Substitutions in a nanobody against a dinitrogenase iron-molybdenum cofactor biosynthesis domain-containing protein

The target, from unclassified Syntrophaceae: MRRIAVCQLAGRIAPLYDTTPEFVVFSIDDKGRVLERWTLNVGSMTSAEQTAMLGQLGVELVICGGAKQECQCHLREHNIRFIDNVIGNVEDAVARCLEGNLRSGEVIN

The starting nanobody, numbered sequentially along the chain: QVQLQESGGGLVQPGGSLRLSCAASGSISRINLMGWYRQPPGKQREWVATIFRNGPTFYADSVKGRFAISRDNAKNTVYLQMNDLKPEDTAVYYCNAQKGSAQSWGQGTQVTVSS

Predicted complex (target, then binder):
Amino acid sequence: MRRIAVCQLAGRIAPLYDTTPEFVVFSIDDKGRVLERWTLNVGSMTSAEQTAMLGQLGVELVICGGAKQECQCHLREHNIRFIDNVIGNVEDAVARCLEGNLRSGEVIN
Amino acid sequence: QVQLQESGGGLVQPGGSLRLSCAASGSISRINLMGWYRQPPGKQREWVATIFRNGPTFYADSVKGRFAISRDNAKNTVYLQMNDLKPEDTAVYYCNAQKGSAQSWGQGTQVTVSS
């Protein structure tokens, strides 16, 4: 089972990892099917705390609007990949990601 | 829609221990996230600990090694064991449950650590 987290603000992909109020977490089976979808509230956590939590959850990928260099380093330390500069709907970004069609800088409507 | 009620707060000397309880009005077995937050006097509410439905626990750096969160699904209750309490742990402690995008908060229980 794999986990992907998407930064979310007001129903859309959040612009910044380090200030995101929440993640939408997707649990995915070996066949790419979504097993669970739920929201993780992190608005009270430091960037380091939220990254450590994602690591303990086994999140392998973060999708976000952007991330400061320090946050990118924290993600790498926890073996978490990221796709940044994504704008649009959370569900659509995940769907494209699961099909191998999501790239950094993509605008999704 | 789950209602939460905290209990177990009180006055304790530094180095002491308290166990907080959070009783839920319904089943917590399918709630992915439950946790504890605290609001120190004159400060903003801050995260303390989280427990996931499948067992993983997470702690703020300020409480690691001293606090332990647990859940008992049969009793619909989440606990916070607080050991080696310090004056800076003085706060109103709130239980939180997150189901989907919705959050539920308890009314809070006061913990005061003072000599």
């Amino acid at each position: 089972m794999r986990r992907i987290a998407v930064c979310q603000l007001a129903g859309r992909i959040a612009p910044l990892y380090d200030t995101t109020p929440e993640f939408v977490v997707f649990s995915i089976d070996d066949k790419g099917r979504v097993l669970e979808r739920w929201t993780l509230n992190v608005g009270s956590m430091t960037s380091a705390e939220q990254t450590a939590m994602l690591g303990q959850l086994g999140v392998e990928l973060v999708i976000c609007g952007g991330a400061k260099q320090e946050c990118q380093c924290h993600l790498r330390e926890h073996n978490i990949r990221f796709i940044d500069n994504v704008i649009g709907n959370v569900e659509d970004a995940v769907a494209r990601c699961l099909e191998g069609n999501l790239r950094s800088g993509e605008v999704i409507n | 829609q789950v209602q939460l009620q905290e209990s177990g707060g009180g006055l304790v000397q530094p180095g002491g221990s308290l166990r907080l309880s959070c009783a839920a009005s319904g089943s917590i077995s399918r709630i992915n996230l439950m946790g504890w937050y605290r609001q120190p006097p004159g400060k903003q509410r801050e995260w303390v600990a989280t427990i996931f439905r499948n067992g993983p626990t997470f702690y703020a750096d300020s409480v690691k090694g001293r606090f332990a969160i647990s859940r008992d699904n049969a009793k619909n209750t989440v606990y916070l064991q607080m050991n080696d309490l310090k004056p800076e742990d003085t706060a109103v402690y709130y239980c939180n449950a997150q189901k989907g995008s919705a959050q539920s908060w308890g009314q809070g229980t006061q913990v005061t650590v003072s000599s």

All structures and effects on binding described here are computed, and none has been tested by experiment.

There is reason to expect that F52L+Q98I, in the nanobody's CDR2 and CDR3, makes binding weaker. The mutant gives up an aromatic ring and a polar amide for aliphatic side chains. Neither it nor the starting nanobody can be placed reliably on the target, so no contact explains the difference. The starting sequence remains the working design.

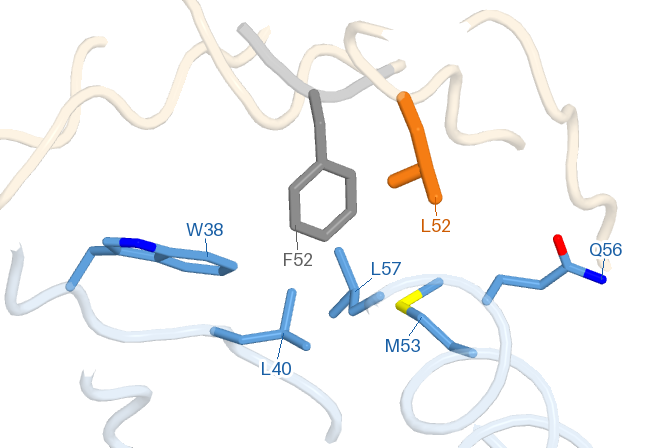
F52L near target W38, M53 and L57, with the old side chain gray, the new one orange and target residues blue. These views use one predicted model apiece and draw its polar contacts as dashes; only those that persist from model to model count as bonds in the text.

The model suggests that F52Y+N54D+F58Y leaves affinity lower than before. All three substitutions make CDR2 more polar, adding two hydroxyls and a negative charge. The binding mode is still uncertain, and the mutant is set aside.

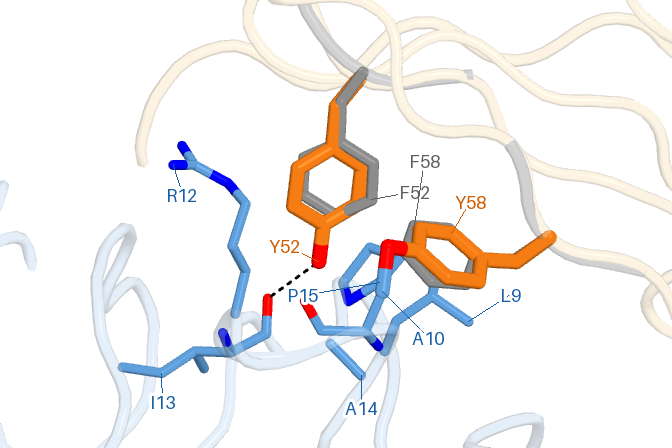
F52Y and F58Y near target L9, R12, I13 and P15, with the old binder laid onto the new pose.

Relative to the working design, F52Y+F58M makes the predicted interaction weaker. Here the tyrosine is paired with a flexible, nonpolar methionine, but again there is no dependable pose to interpret, and neither is kept.

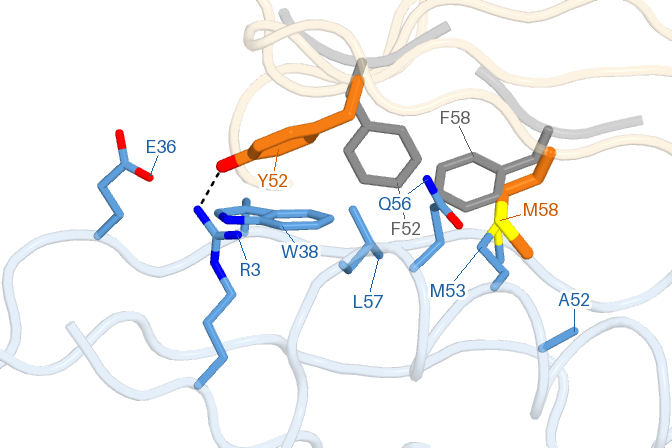
F52Y and F58M near target W38, A52, M53, Q56 and L57.

The T50V+Q98N+Q103S mutant is predicted to bind less strongly. It removes a hydroxyl from CDR2 and shortens two polar side chains in CDR3. With its position on the target unresolved, I cannot say which change matters, and we stay with the starting sequence.

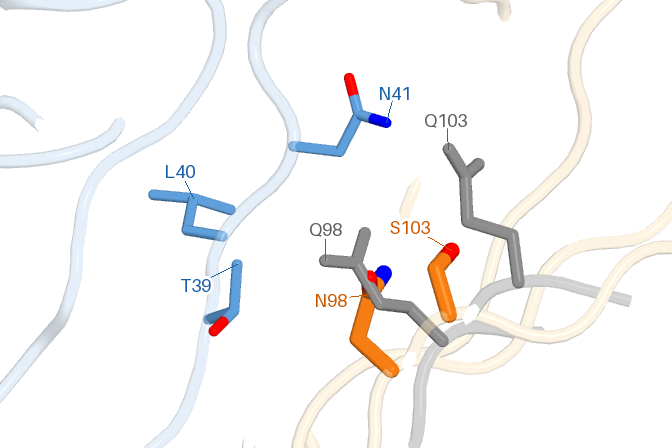
Q98N and Q103S beside target T39, L40 and N41.

If the nanobody takes on L33F+F52L, its engagement is expected to be impaired. In effect an aromatic ring moves from CDR2 to CDR1. The exchange yields no credible complex and is dropped.

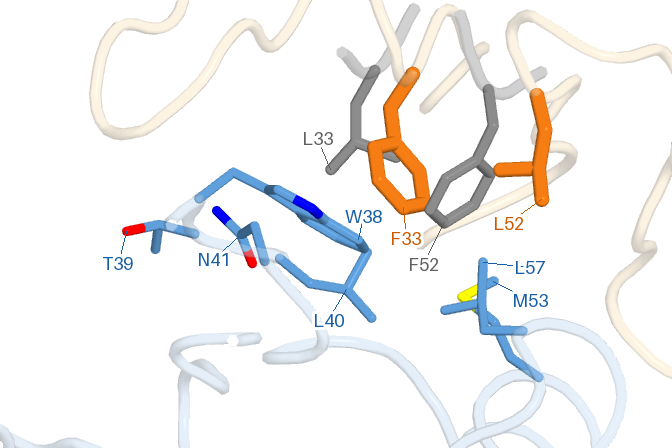
L33F and F52L near target W38, L40, M53 and L57.

With F52L+R53N+S101V, there is reason to expect weaker binding. CDR2 loses a ring and a positive charge, while CDR3 gains a small hydrophobic group. The pose remains too doubtful to offer a reason, and the working design stands.

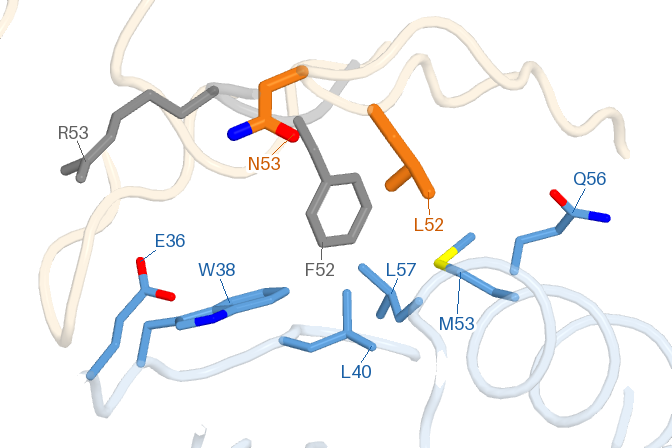
F52L and R53N near target E36, W38, M53 and Q56.

The model suggests that N32H, in CDR1, raises affinity. Where the asparagine had no definable partners, the nanobody now takes up a credible pose, with H32 hydrogen bonding to target E36 and resting against target W38. Both lie on a strand. An imidazole can offer an NH to a carboxylate and a flat face to an indole, which plausibly anchors the loop. This mutant becomes the working design.

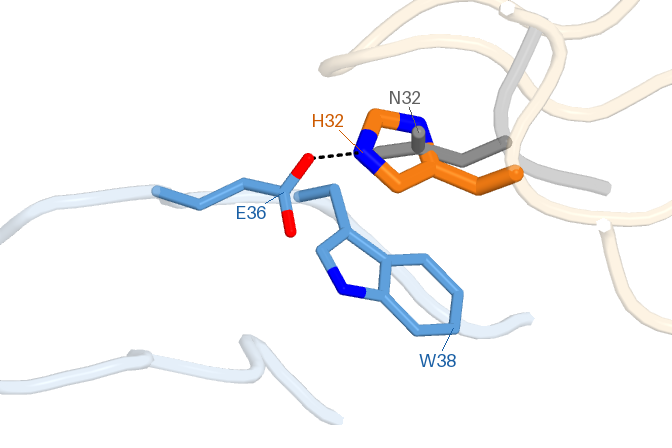
N32H beside target E36 and W38.

Relative to the working design, F58L+K99L makes the predicted interaction much stronger. Nanobody L58 meets M53 and Q56 on the target's helix, as the phenylalanine did, and position 99 makes no lasting contact as either residue. The differences appear around them. Nanobody F52 and P56 reach target Q56, and framework W47 trades its contact with target M53 for a main-chain hydrogen bond with the S44 loop. Nanobody D61 also moves away from the like charge of target E49. Perhaps the smaller leucine lets CDR2 settle against the helix, though its effect cannot be separated from that of K99L. Both are carried forward.

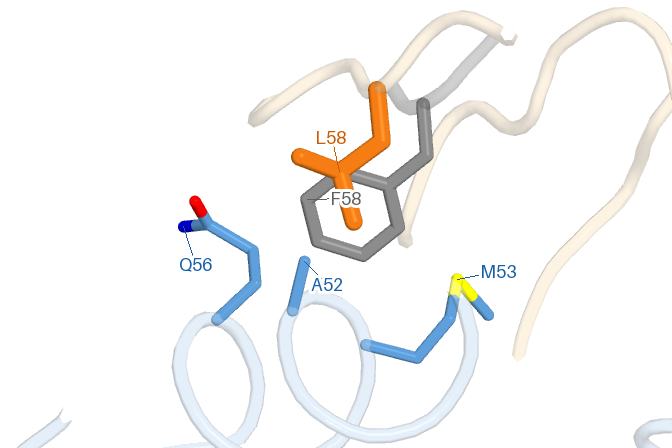
F58L against target A52, M53 and Q56.

The I31F+Q103E mutant is predicted to bind far less strongly. Nanobody residue 31 stays clear of the target before and after. Q103 lay against target N41, whereas the glutamate only grazes it. Nanobody Q98 loses N41 too, and the main-chain bond between nanobody W47 and target S44 goes. A charge may be less welcome here than an amide, but the pair does not isolate that. Neither is kept.

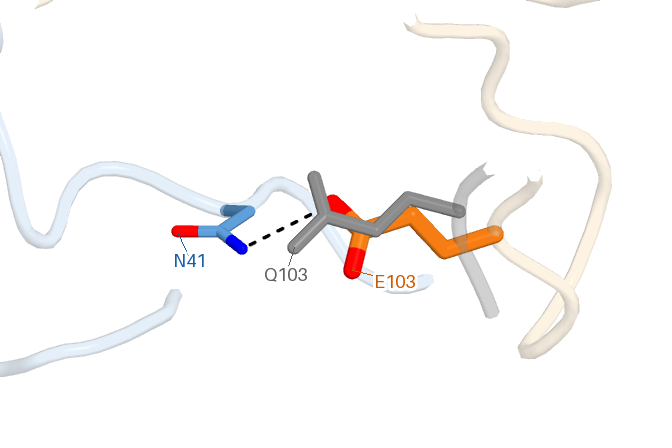
Q103E beside target N41.

If the nanobody takes on L33A, its engagement is expected to be severely impaired. The alanine still touches target W38, as the leucine did, but has much less surface to offer. Nanobody F52 gains W38 and loses target Q56, H32 slips off target E36, and D61 comes back toward target E49. My reading is that, with these neighbors, shortening the side chain leaves a gap that the interface fills poorly. The leucine stays.

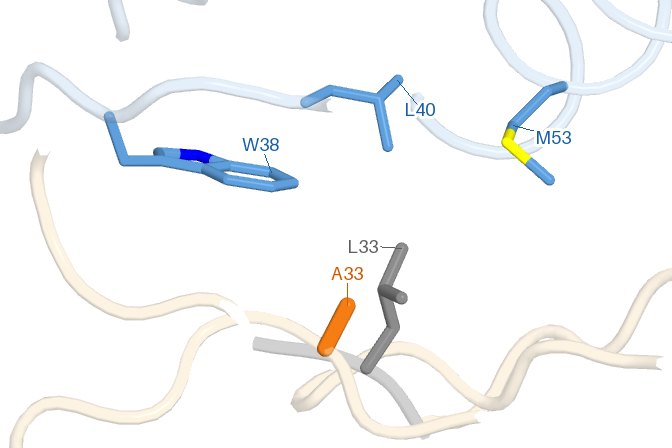
L33A near target W38, L40 and M53.

There is reason to expect that H32F+T50R makes binding much weaker. Nanobody H32 had been against target E36 and W38, and T50 against target M53; the mutant cannot be placed with any assurance. Phenylalanine has no hydrogen bond to offer a carboxylate, and arginine brings a long, charged chain to a hydrophobic contact. Either could be responsible, and both are discarded.

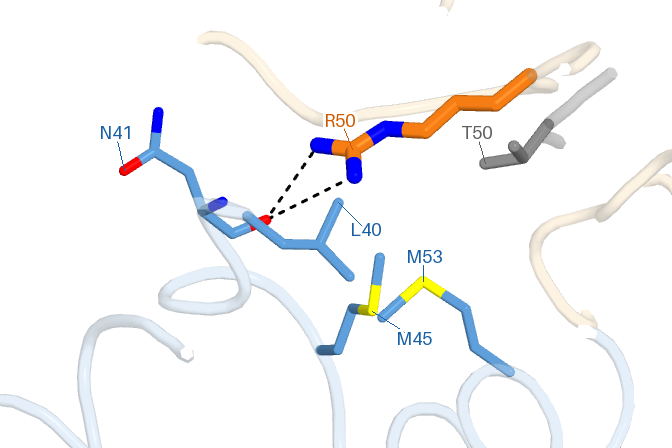
T50R near target L40, N41, M45 and M53.

The model suggests that G100W, in CDR3, leaves affinity far lower than before. The glycine made a main-chain hydrogen bond with target T39, at the strand. Tryptophan loses that bond and only brushes target E36, R37 and W38. Nanobody H32 also loses E36, and framework Y37 loses target S44. The indole apparently fails to fit here while preserving the backbone pairing, so the working design keeps its glycine.

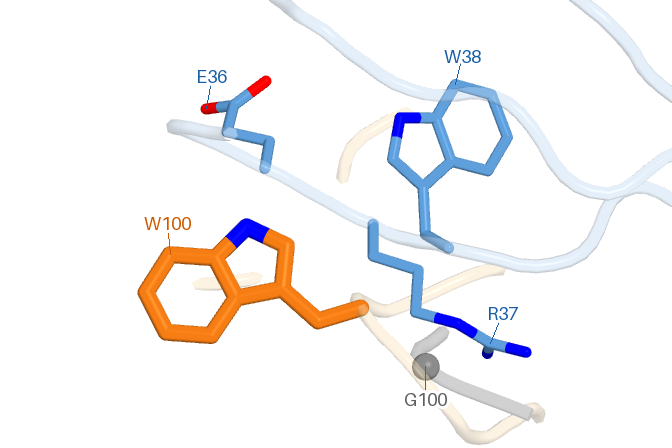
G100W beside target E36, R37 and W38.

Relative to the working design, A102R makes the predicted interaction neither stronger nor weaker. Neither side chain at this CDR3 position has a persistent partner on the target, which presumably explains why so large a change is tolerated. It is not adopted.

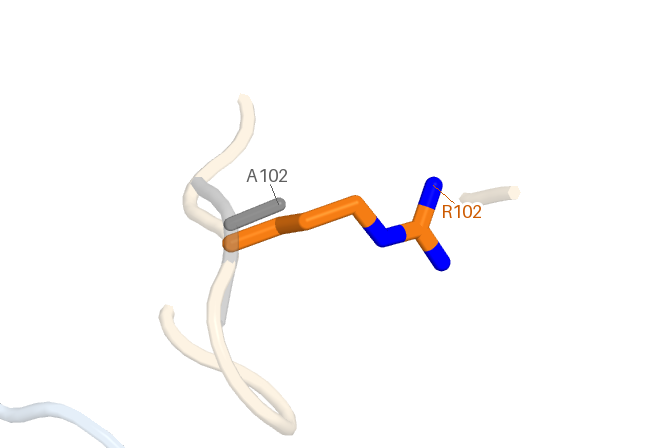
A102R, with no target residue close enough to be drawn.

The L33A+F52L+P56A mutant is predicted to bind more strongly. Nanobody residue 33 lets go of target W38. L52 keeps the phenylalanine's contacts with target M53, Q56 and L57, and A56 keeps the proline's contact with Q56. Nanobody N54 gains a hydrogen bond to the backbone of target Q56. Nanobody W47 regains target M53 and bonds differently to S44, while H32 loses target E36 and Y37 loses S44.

L33A alone was very costly in the predictions, so its effect evidently depends on its neighbors. A smaller residue at 52 and release from the proline's constraint may let CDR2 reseat on the helix, though I cannot divide the credit. All three enter the working design.

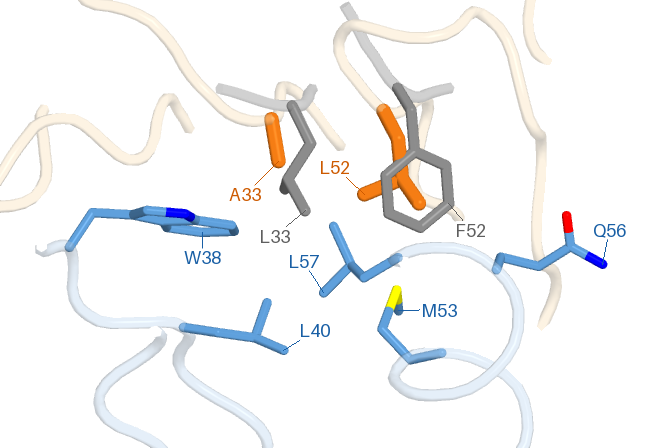
F52L and L33A near target W38, M53, Q56 and L57.

If the nanobody takes on H32M+L52M, its engagement is expected to be greatly impaired. M32 still touches target W38, and nanobody A33 now does too, but methionine lacks the histidine's polar ring. M52 retains target M53 and L57 while losing Q56, and nanobody N54 loses its bond to the Q56 backbone. The flexible chains may define these contacts less well than the residues they replace. The mutant is set aside.

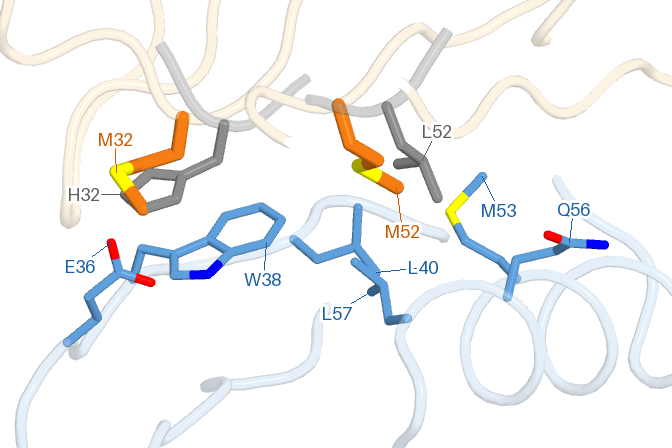
L52M and H32M near target E36, W38, M53, Q56 and L57.

For H32V, there is reason to expect much weaker binding. Valine also reaches target W38, but nanobody Q98 loses that residue and L52 loses target M53. Since this is a lone substitution, it suggests that simple hydrophobic contact at 32 is insufficient, and that the histidine's shape or polarity helps hold the other loops in place. H32 stays.

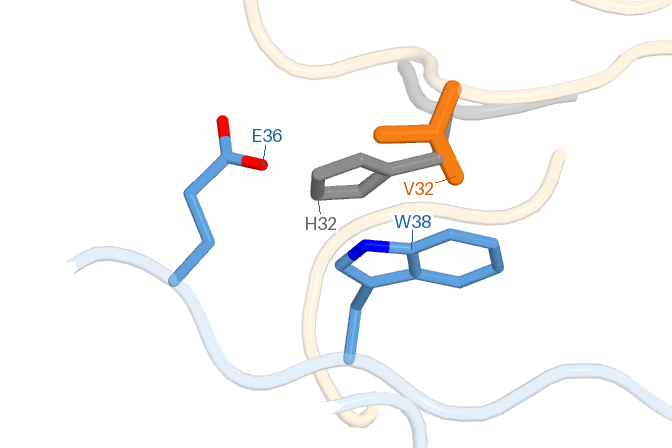
H32V beside target E36 and W38.

The model suggests that Q98D+G100Q lowers affinity. Nanobody Q98 had rested on target W38, and G100 had paired with the backbone of target T39. Both new residues hydrogen bond to target N41 instead, and the pose shifts. Contacts form elsewhere, including nanobody L58 with target L57, but T50 and L52 both lose target M53. The new bonds seem poor compensation for leaving the original strand register and that hydrophobic contact. The working design is unchanged.

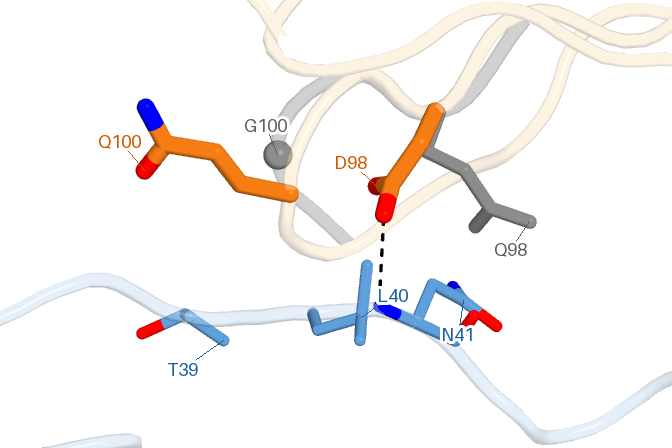
Q98D and G100Q near target T39, L40 and N41, with the old binder laid onto the new pose.

Relative to the working design, T50S+L58Q makes the predicted interaction much weaker. Without the threonine's methyl, nanobody S50 hardly reaches target M53. Q58 has the same neighbors as the leucine, target A52, M53 and Q56, but presents a polar amide to them. Both changes reduce the nonpolar cover over the methionine, which is the likely cost. Neither is kept.

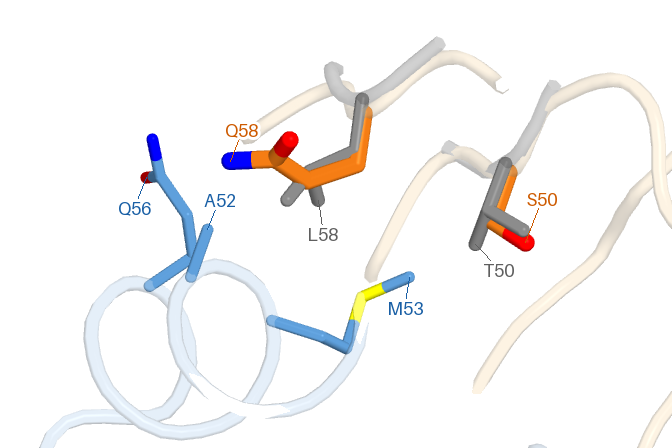
L58Q and T50S against target A52, M53 and Q56.

The I31F+G100Y mutant is predicted to bind more strongly. Nanobody residue 31 again has no regular contact. Y100 preserves the glycine's main-chain bond with target T39, as tryptophan did not in an earlier background, and lays its side chain against target E36. Nanobody H32 recovers its hydrogen bond to E36, and A33 touches target W38. These gains appear to outweigh the loss of nanobody S101's bond to target R37 and Q103's contact with target N41. The contacts point toward the tyrosine, but F31 could help by shaping CDR1. Both are carried forward.

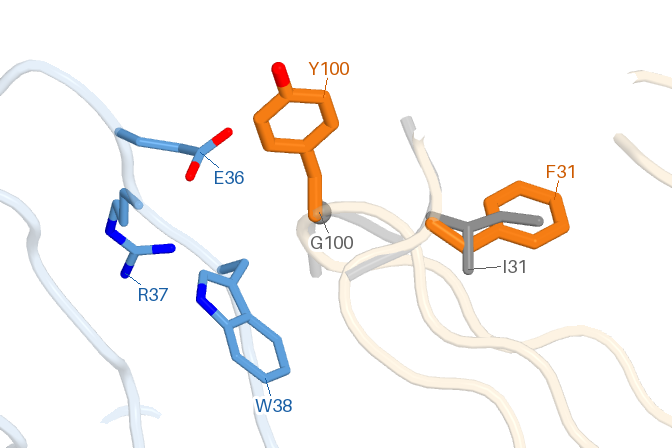
G100Y and I31F near target E36, R37 and W38.

That mutant is the best of the run, with a confidently modeled interface and predicted binding far stronger than at the start. It carries I31F+N32H+L33A+F52L+P56A+F58L+K99L+G100Y.

Its sequence is: QVQLQESGGGLVQPGGSLRLSCAASGSISRFHAMGWYRQPPGKQREWVATILRNGATLYADSVKGRFAISRDNAKNTVYLQMNDLKPEDTAVYYCNAQLYSAQSWGQGTQVTVSS

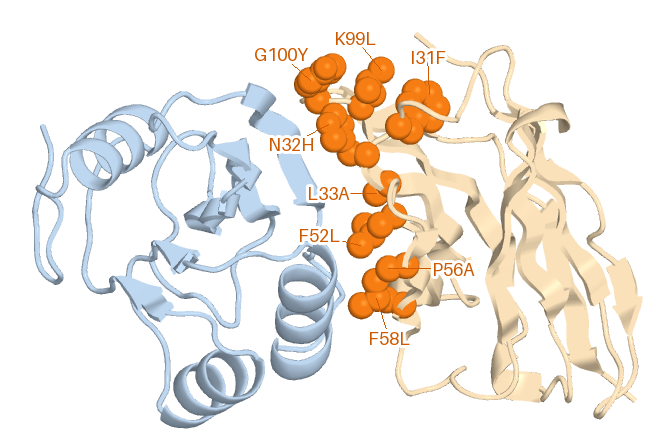
The whole final complex, with the target pale blue, the binder pale orange and side chains that differ from the start as orange spheres.

The predictions favor a binder that spans the target's E36–T39 strand and its A52–L57 helical face. On the strand, histidine at nanobody position 32 serves both target E36 and W38, and R53 adds a salt bridge to E36. Nanobody Q98 lies over target W38 and T39 and bonds to the T39 backbone. Position 100 does best with a residue that preserves main-chain pairing with T39, as glycine and tyrosine do.

On the helix, the models prefer compact, largely nonpolar side chains around target M53: threonine at nanobody position 50 and leucines at 52 and 58, with N54 bonding to the backbone of target Q56. Framework W47 extends the interface to target S44, M45 and E49, although nanobody D61 remains close to the like charge of E49. Alanine at 33 is favored only in the company of L52 and A56.

The predictions argue against purely hydrophobic replacements for H32, tryptophan at 100, added charge or polarity over target M53, and CDR3 changes that trade target W38 and T39 for N41.